Student: The target is an HTH deoR-type domain-containing protein from Eubacteriales.

Target sequence: MDANWRREAIVEILRQRGKVRAKELAERFQVTRQTIYHDVEVLSLHYDLCTEPGRNGGIYLLNPKRHRRECLSCTQVEVLQQILESLTDERKEIVQSVLDDFSSP

Starting minibinder: SQSAIRELRGRLVNLRGQDEAARQEVEGKAAAIAELKRQLAANSDGEESEELEDQIMAAGVQYLIAQRARASIQQRIRSAEQRLAAYLAQ

Co-folded model of the target and the binder:
């Protein structure tokens, strides 16, 4: 619960301020830098996050206006799987590749 | 079935290129971490040590992200190879 709230707050801070140092986030949320980097690992499943070392480095979003990495919805996956049943040959393989590439982050 | 084979072969060429690039990214991130760890071990300045530790953690996140990206590509290669083998066995 608290970790999920902190992670969403981190994203909002990055969206508003751009690049932010892990030390600053750790001080703000009263956690270790290690905890902040773990949050970044978790968030990277859903956002295009980068970490950059050095004094001019920090944590930032590559696409700050995008809230989540795009993938197919559960409904889109279900419909495409149903369509697959009626497809053969090349069309089947093309649709399968879309499912393989976009069904999960 | 020949068109499916051609599609899968084209997809595999593309995926194998992506895997090689991803392998190089993973190796580069690992080498960067190793270099930073060497610098930390040789360092006696406490403030510089804190900065190096932060850089190692940041690089560790980048290494994990690169590893996950490669694993995803490798899974897609395995899936395409399996499907191709099924067509070729007909």
């Amino acid at each position: 619960m608290d970790a999920n709230w902190r992670r969403e707050a981190i994203v909002e801070i990055l969206r508003q301020r751009g690049k932010v140092r892990a030390k600053e986030l750790a001080e703000r949320f009263q956690v270790t830098r290690q905890t902040i980097y773990h949050d970044v690992e978790v968030l990277s499943l859903h956002y295009d996050l980068c970490t950059e070392p050095g004094r001019n480095g920090g944590i930032y979003l590559l696409n700050p206006k995008r809230h989540r990495r795009e993938c197919l919805s559960c409904t889109q996956v279900e419909v495409l799987q149903q369509i697959l049943e009626s497809l053969t040959d090349e069309r089947k393989e093309i649709v399968q590749s879309v499912l393989d590439d976009f069904s999960s982050p | 079935s020949q068109s499916a084979i051609r599609e899968l072969r084209g997809r595999l060429v593309n995926l194998r290129g992506q895997d090689e690039a991803a392998r190089q990214e993973v190796e580069g991130k690992a080498a960067a971490i190793a270099e930073l760890k060497r610098q930390l071990a040789a360092n006696s300045d406490g403030e510089e040590s804190e900065e190096l530790e932060d850089q190692i953690m940041a690089a560790g996140v980048q290494y994990l992200i690169a590893q996950r990206a490669r694993a995803s590509i490798q899974q897609r290669i395995r899936s395409a190879e399996q499907r191709l083998a099924a067509y070729l066995a007909q």

Tutor: All structures and binding outcomes here are computed predictions, untested by experiment.

Student: The binder's Glu7 lies against target Ile94, near the like-charged Glu90. How does E7F affect the favourability of binding?

Tutor: It is predicted to rise, making this mutant the incumbent, our best so far. Phe7 rests on target Glu93, Ile94 and Ser97, probably relieving repulsion while covering more of that helix.

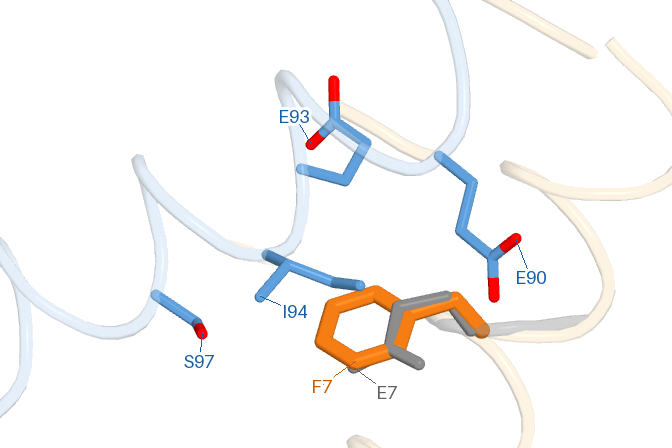
E7F, with the old side chain gray, the new one orange, and target Glu90, Glu93, Ile94 and Ser97 blue. These views use one predicted model apiece and draw its polar contacts as dashes; some don't hold up in repeat predictions, and the text doesn't count them.

Student: Binder Leu8 and Tyr87 touch target Glu93, and Arg76 pairs with target Asp101. Does L8Q, R76H, Y87R beat the incumbent?

Tutor: No, it is a poorer binder in the model. Gln8 hydrogen-bonds to target Glu93 and Arg87 forms a salt bridge with it, while His76 touches Asp101 without one. Losing that charge pair, or the packing on Glu93, may outweigh the gains.

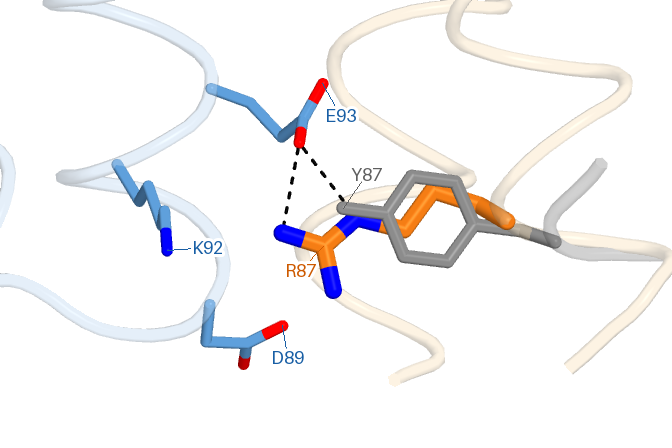
Y87R beside target Asp89, Lys92 and Glu93.

Student: Binder Ala4 meets target Asp89, Met57 spans target Arg33, Gln34 and Tyr37, and Ala58 meets Tyr37 and Thr51. True or false: A4H, M57Y, A58V binds about like the incumbent?

Tutor: False; predicted binding is far worse. His4 gains contacts, but the pose shifts, Tyr57 lies on target Glu41 instead, and Val58 loses the backbone hydrogen bond to Thr51. Crowding near Tyr37 is plausible, though no single replacement can be blamed.

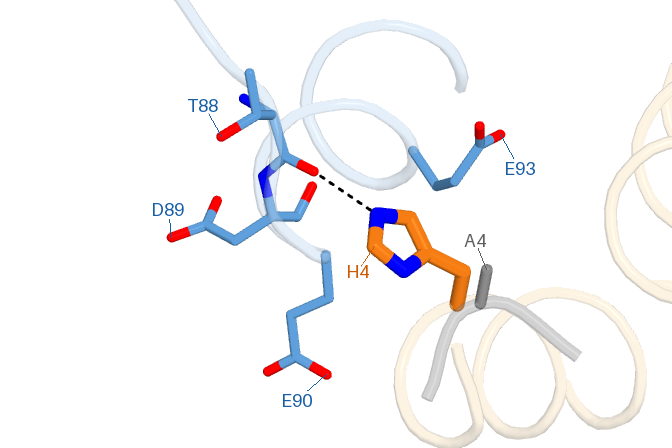
A4H near target Thr88, Asp89, Glu90 and Glu93, with the old binder laid onto the new pose.

Student: Binder Ala59 has no lasting target contact. Is A59V tighter, looser or the same?

Tutor: Tighter by prediction, and it is carried forward. Val59 reaches target Pro53, whose nonpolar ring likely suits the larger hydrophobic side chain.

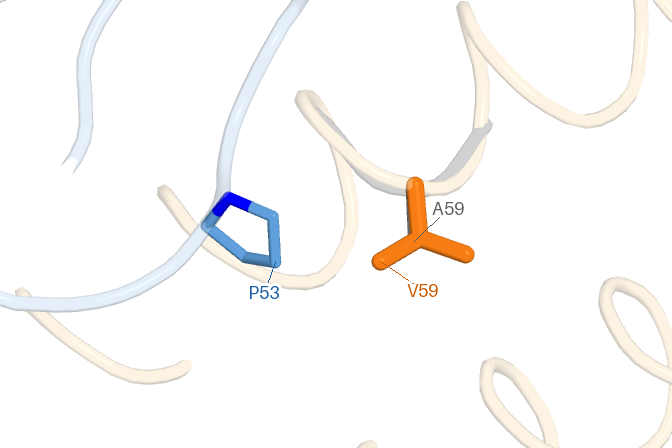
A59V beside target Pro53.

Student: Binder Leu64 leans on target Glu41. What does L64A do to binding?

Tutor: Computed binding is essentially unaffected, so leucine stays. Ala64 still touches Glu41, suggesting that hydrophobic bulk adds little here.

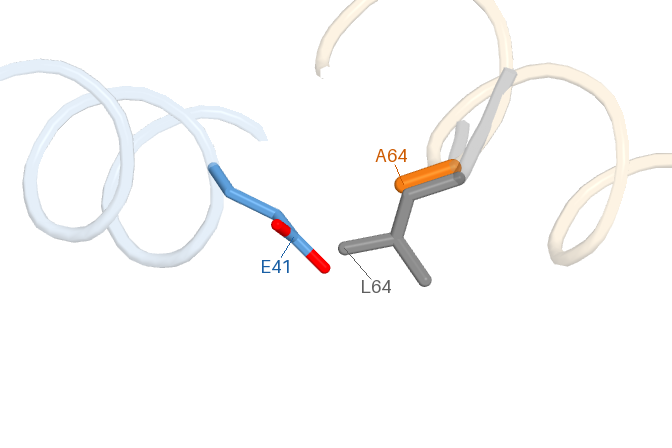
L64A beside target Glu41.

Student: Binder Glu50 bonds through its backbone to target Arg33, Gln55 touches target Pro53 and Gly54, and Leu64 meets Glu41. Is E50Y, Q55S, L64K a better binder?

Tutor: Yes, it is predicted to be, and becomes the incumbent. Tyr50 lies against target Lys23 and Arg33, adding a hydrogen bond to the latter. Ser55 bonds to Gly54's backbone, and Lys64 forms a salt bridge with Glu41. That charge match may help, but the credit belongs to the trio.

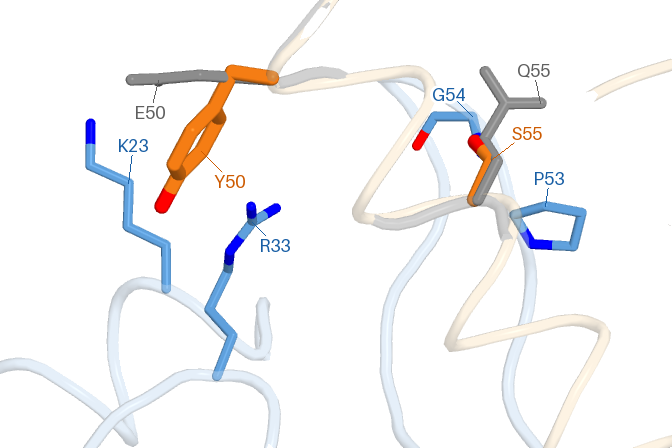
E50Y and Q55S with target Lys23, Arg33, Pro53 and Gly54.

Student: Binder Phe7 covers target Glu93, Ile94 and Ser97. True or false: F7Y binds about equally well?

Tutor: True in the model, so Phe7 remains. Tyr7 also reaches target Glu90 and hydrogen-bonds to Ser97, perhaps only repaying the cost of taking its hydroxyl out of water.

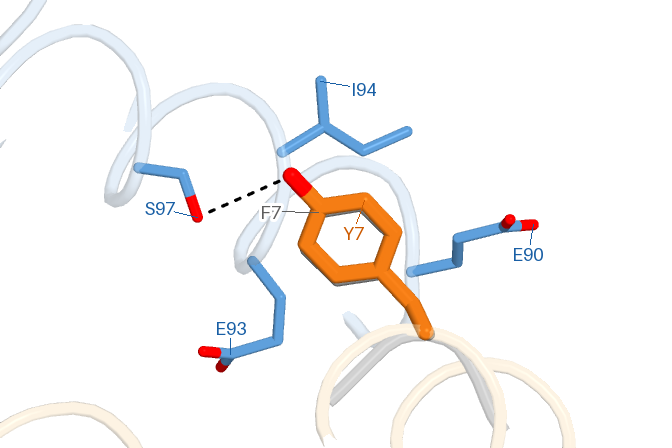
F7Y against target Glu90, Glu93, Ile94 and Ser97.

Student: Binder Glu51 pairs with target Arg21 and touches Arg55. What is the verdict on E51L?

Tutor: The same predicted binding, so it is not kept. Leu51 trades the salt bridge for packing on target Gly54 and Arg55, which may compensate.

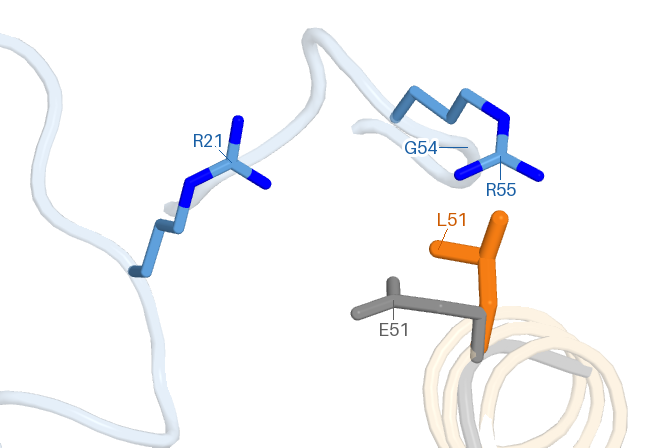
E51L among target Arg21, Gly54 and Arg55.

Student: Binder Arg11 touches target Ser97 and pairs with Asp101, while binder Tyr50 and Met57 both meet Arg33. How does binding respond to R11S, Y50E, M57I?

Tutor: Its computed favourability falls, and the incumbent stands. Ser11 loses hold of the target, Glu50 only grazes Arg33, and Ile57 retains just Tyr37. The lost salt bridge and thinner packing could both contribute.

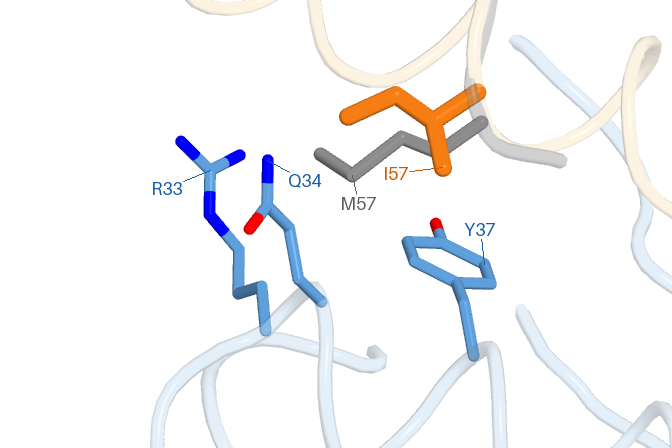
M57I beside target Arg33, Gln34 and Tyr37.

Student: Binder Gln2 and Gly10 have no stable target partners, whereas Tyr50 rests on Lys23 and Arg33. Is Q2E, G10R, Y50E an improvement?

Tutor: No, it is predicted to be on par, and is set aside. Glu2 and Arg10 remain unengaged. Glu50 keeps the backbone bond and forms a salt bridge with target Arg33, so tyrosine appears dispensable.

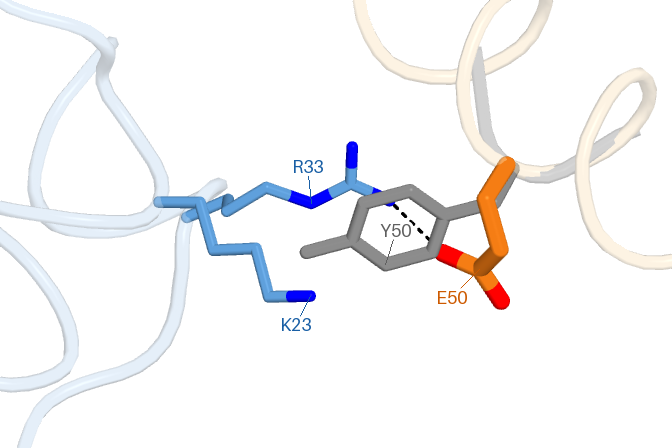
Y50E near target Lys23 and Arg33.

Student: Binder Ala58 nestles among target Tyr37, Thr51 and Pro53, Val59 touches Pro53, and Lys64 pairs with Glu41. True or false: A58T, V59T, K64Q matches the incumbent?

Tutor: False; it is expected to bind worse. Thr58 adds contact with target Glu52, but Thr59 scarcely reaches Pro53 and Gln64 lacks the salt bridge. Weaker nonpolar packing and lost charge pairing are both plausible causes.

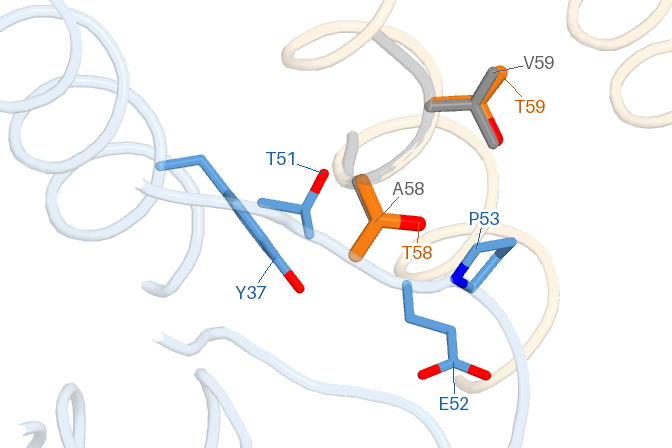
A58T and V59T with target Tyr37, Thr51, Glu52 and Pro53.

Student: With binder Val59 on target Pro53, is V59F tighter, looser or the same?

Tutor: The same in the model, so valine stays. Phe59 also rests on Pro53; valine seems large enough already.

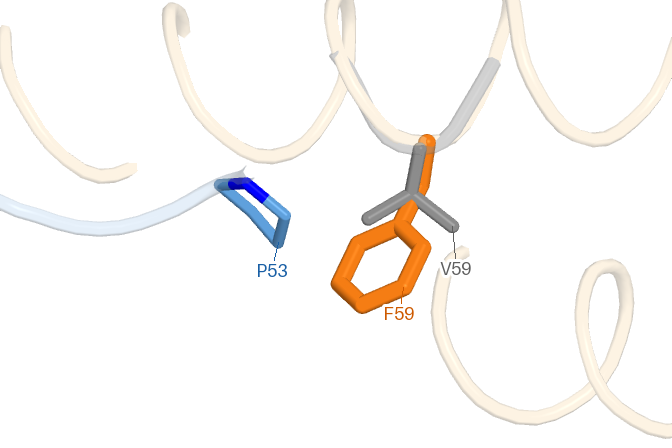
V59F beside target Pro53.

Student: Binder Val61 sits against target Tyr37 and Thr51. How does V61R affect favourability?

Tutor: It drops sharply in the prediction. Arg61 touches target Tyr37 and His38 and pairs with Glu41, but leaves Thr51. Binder Ala58 loses its bond to Thr51, while Tyr50 and Glu53 lose bonds to target Arg33. The long, charged side chain probably disrupts a close fit.

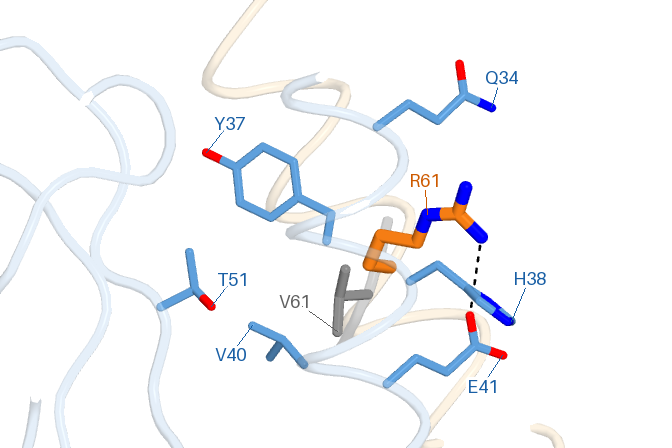
V61R among target Tyr37, His38, Glu41 and Thr51.

Student: Back to binder Phe7, on target Glu93, Ile94 and Ser97: is F7L better?

Tutor: No, their predicted binding is level, and Phe7 is retained. Leu7 touches target Glu90 and Ile94. Apparently a sizeable uncharged side chain suffices, aromatic or not.

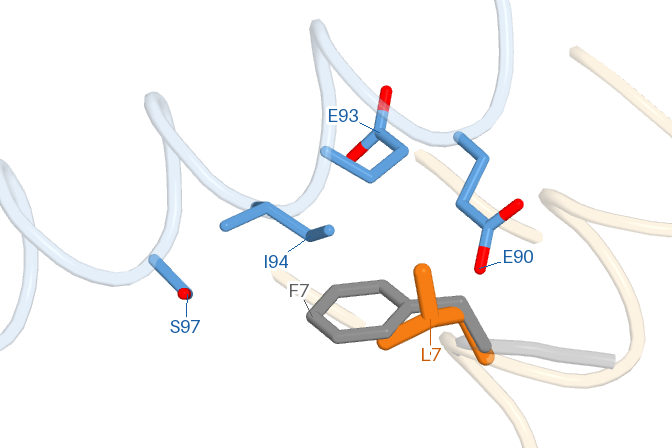
F7L with target Glu90, Glu93, Ile94 and Ser97.

Student: Binder Asp54 pairs with target Arg21 and Arg33 and bonds to Tyr37; binder Arg83 and Tyr87 engage Glu93. True or false: D54N, R83M, Y87E binds about like the incumbent?

Tutor: False; modelled binding is far worse. Asn54 keeps target Tyr37 and Met83 still touches Glu93 and Gln96, but their salt bridges vanish. Glu87 brings negative charge near target Asp89 and Glu93. Poorer charge matching across both patches is the likely cause.

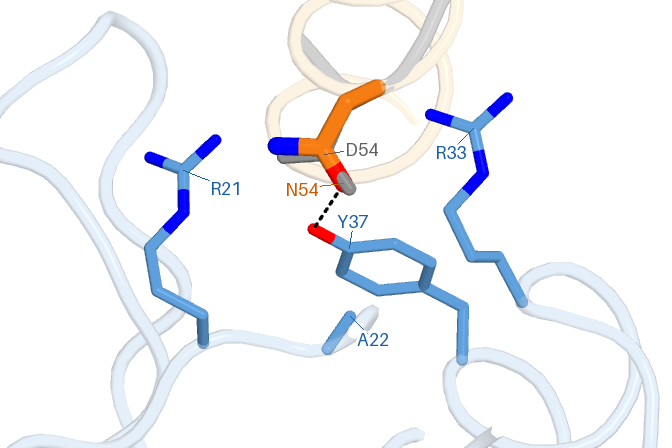
D54N among target Arg21, Ala22, Arg33 and Tyr37.

Student: Binder Glu48 forms a salt bridge with target Arg55. Your verdict on E48D?

Tutor: No real change in predicted binding, so Glu48 stays. The shorter Asp48 makes no persistent contact, suggesting that this bridge contributes little.

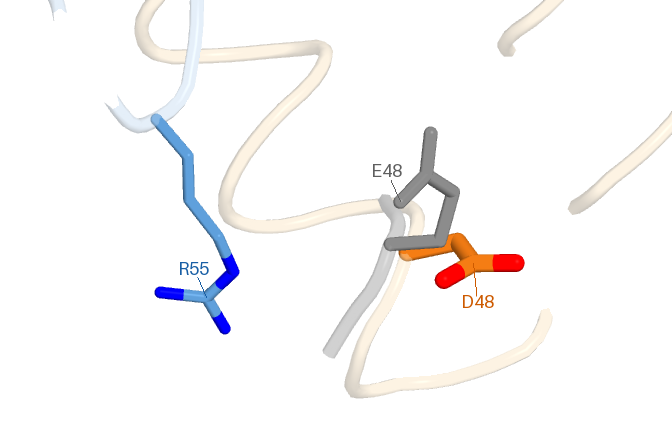
E48D near target Arg55.

Student: Binder Ser55 touches target Pro53 and bonds to Gly54's backbone. What does S55D do to favourability?

Tutor: It is about unchanged in the model, and serine remains. Asp55 preserves both interactions, which may explain the tie.

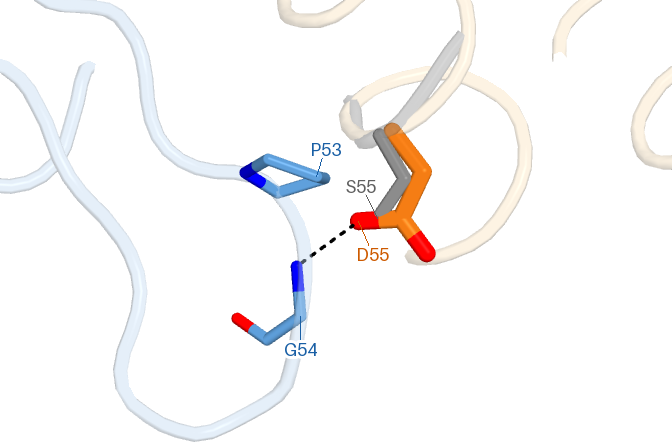
S55D beside target Pro53 and Gly54.

Student: Which design ranks highest overall?

Tutor: The mutant carrying E7F, E50Y, Q55S, A59V and L64K, predicted to bind far better than the start: SQSAIRFLRGRLVNLRGQDEAARQEVEGKAAAIAELKRQLAANSDGEESYELEDSIMAVGVQYKIAQRARASIQQRIRSAEQRLAAYLAQ

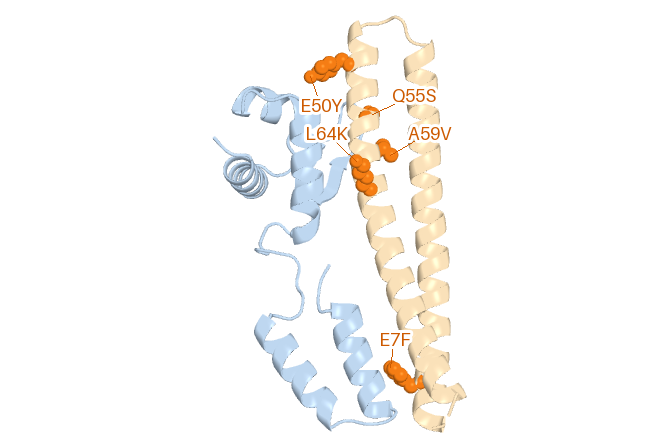
The final complex, with the target pale blue, the binder pale orange, and side chains that differ from the start as orange spheres.

Student: What does this target want from a binder?

Tutor: On the binder's first helix, the predictions favour phenylalanine, tyrosine or leucine at position 7, against target Ile94. On the second, they favour valine or phenylalanine at 59, against target Pro53, and a close fit of Met57, Ala58 and Val61 around target Tyr37.

They also favour complementary charges, though that evidence comes from combined replacements: binder Asp54 facing target Arg21 and Arg33, binder Arg11 and Arg76 facing Asp101, Arg83 facing Glu93, and possibly Lys64 facing Glu41. Binder positions 48, 50, 51 and 55 tolerate some variation.

The predictions argue against acids at 7 or 87, beside the target's acidic residues, and against extra bulk around Tyr37, especially arginine at 61, even though it offers a salt bridge.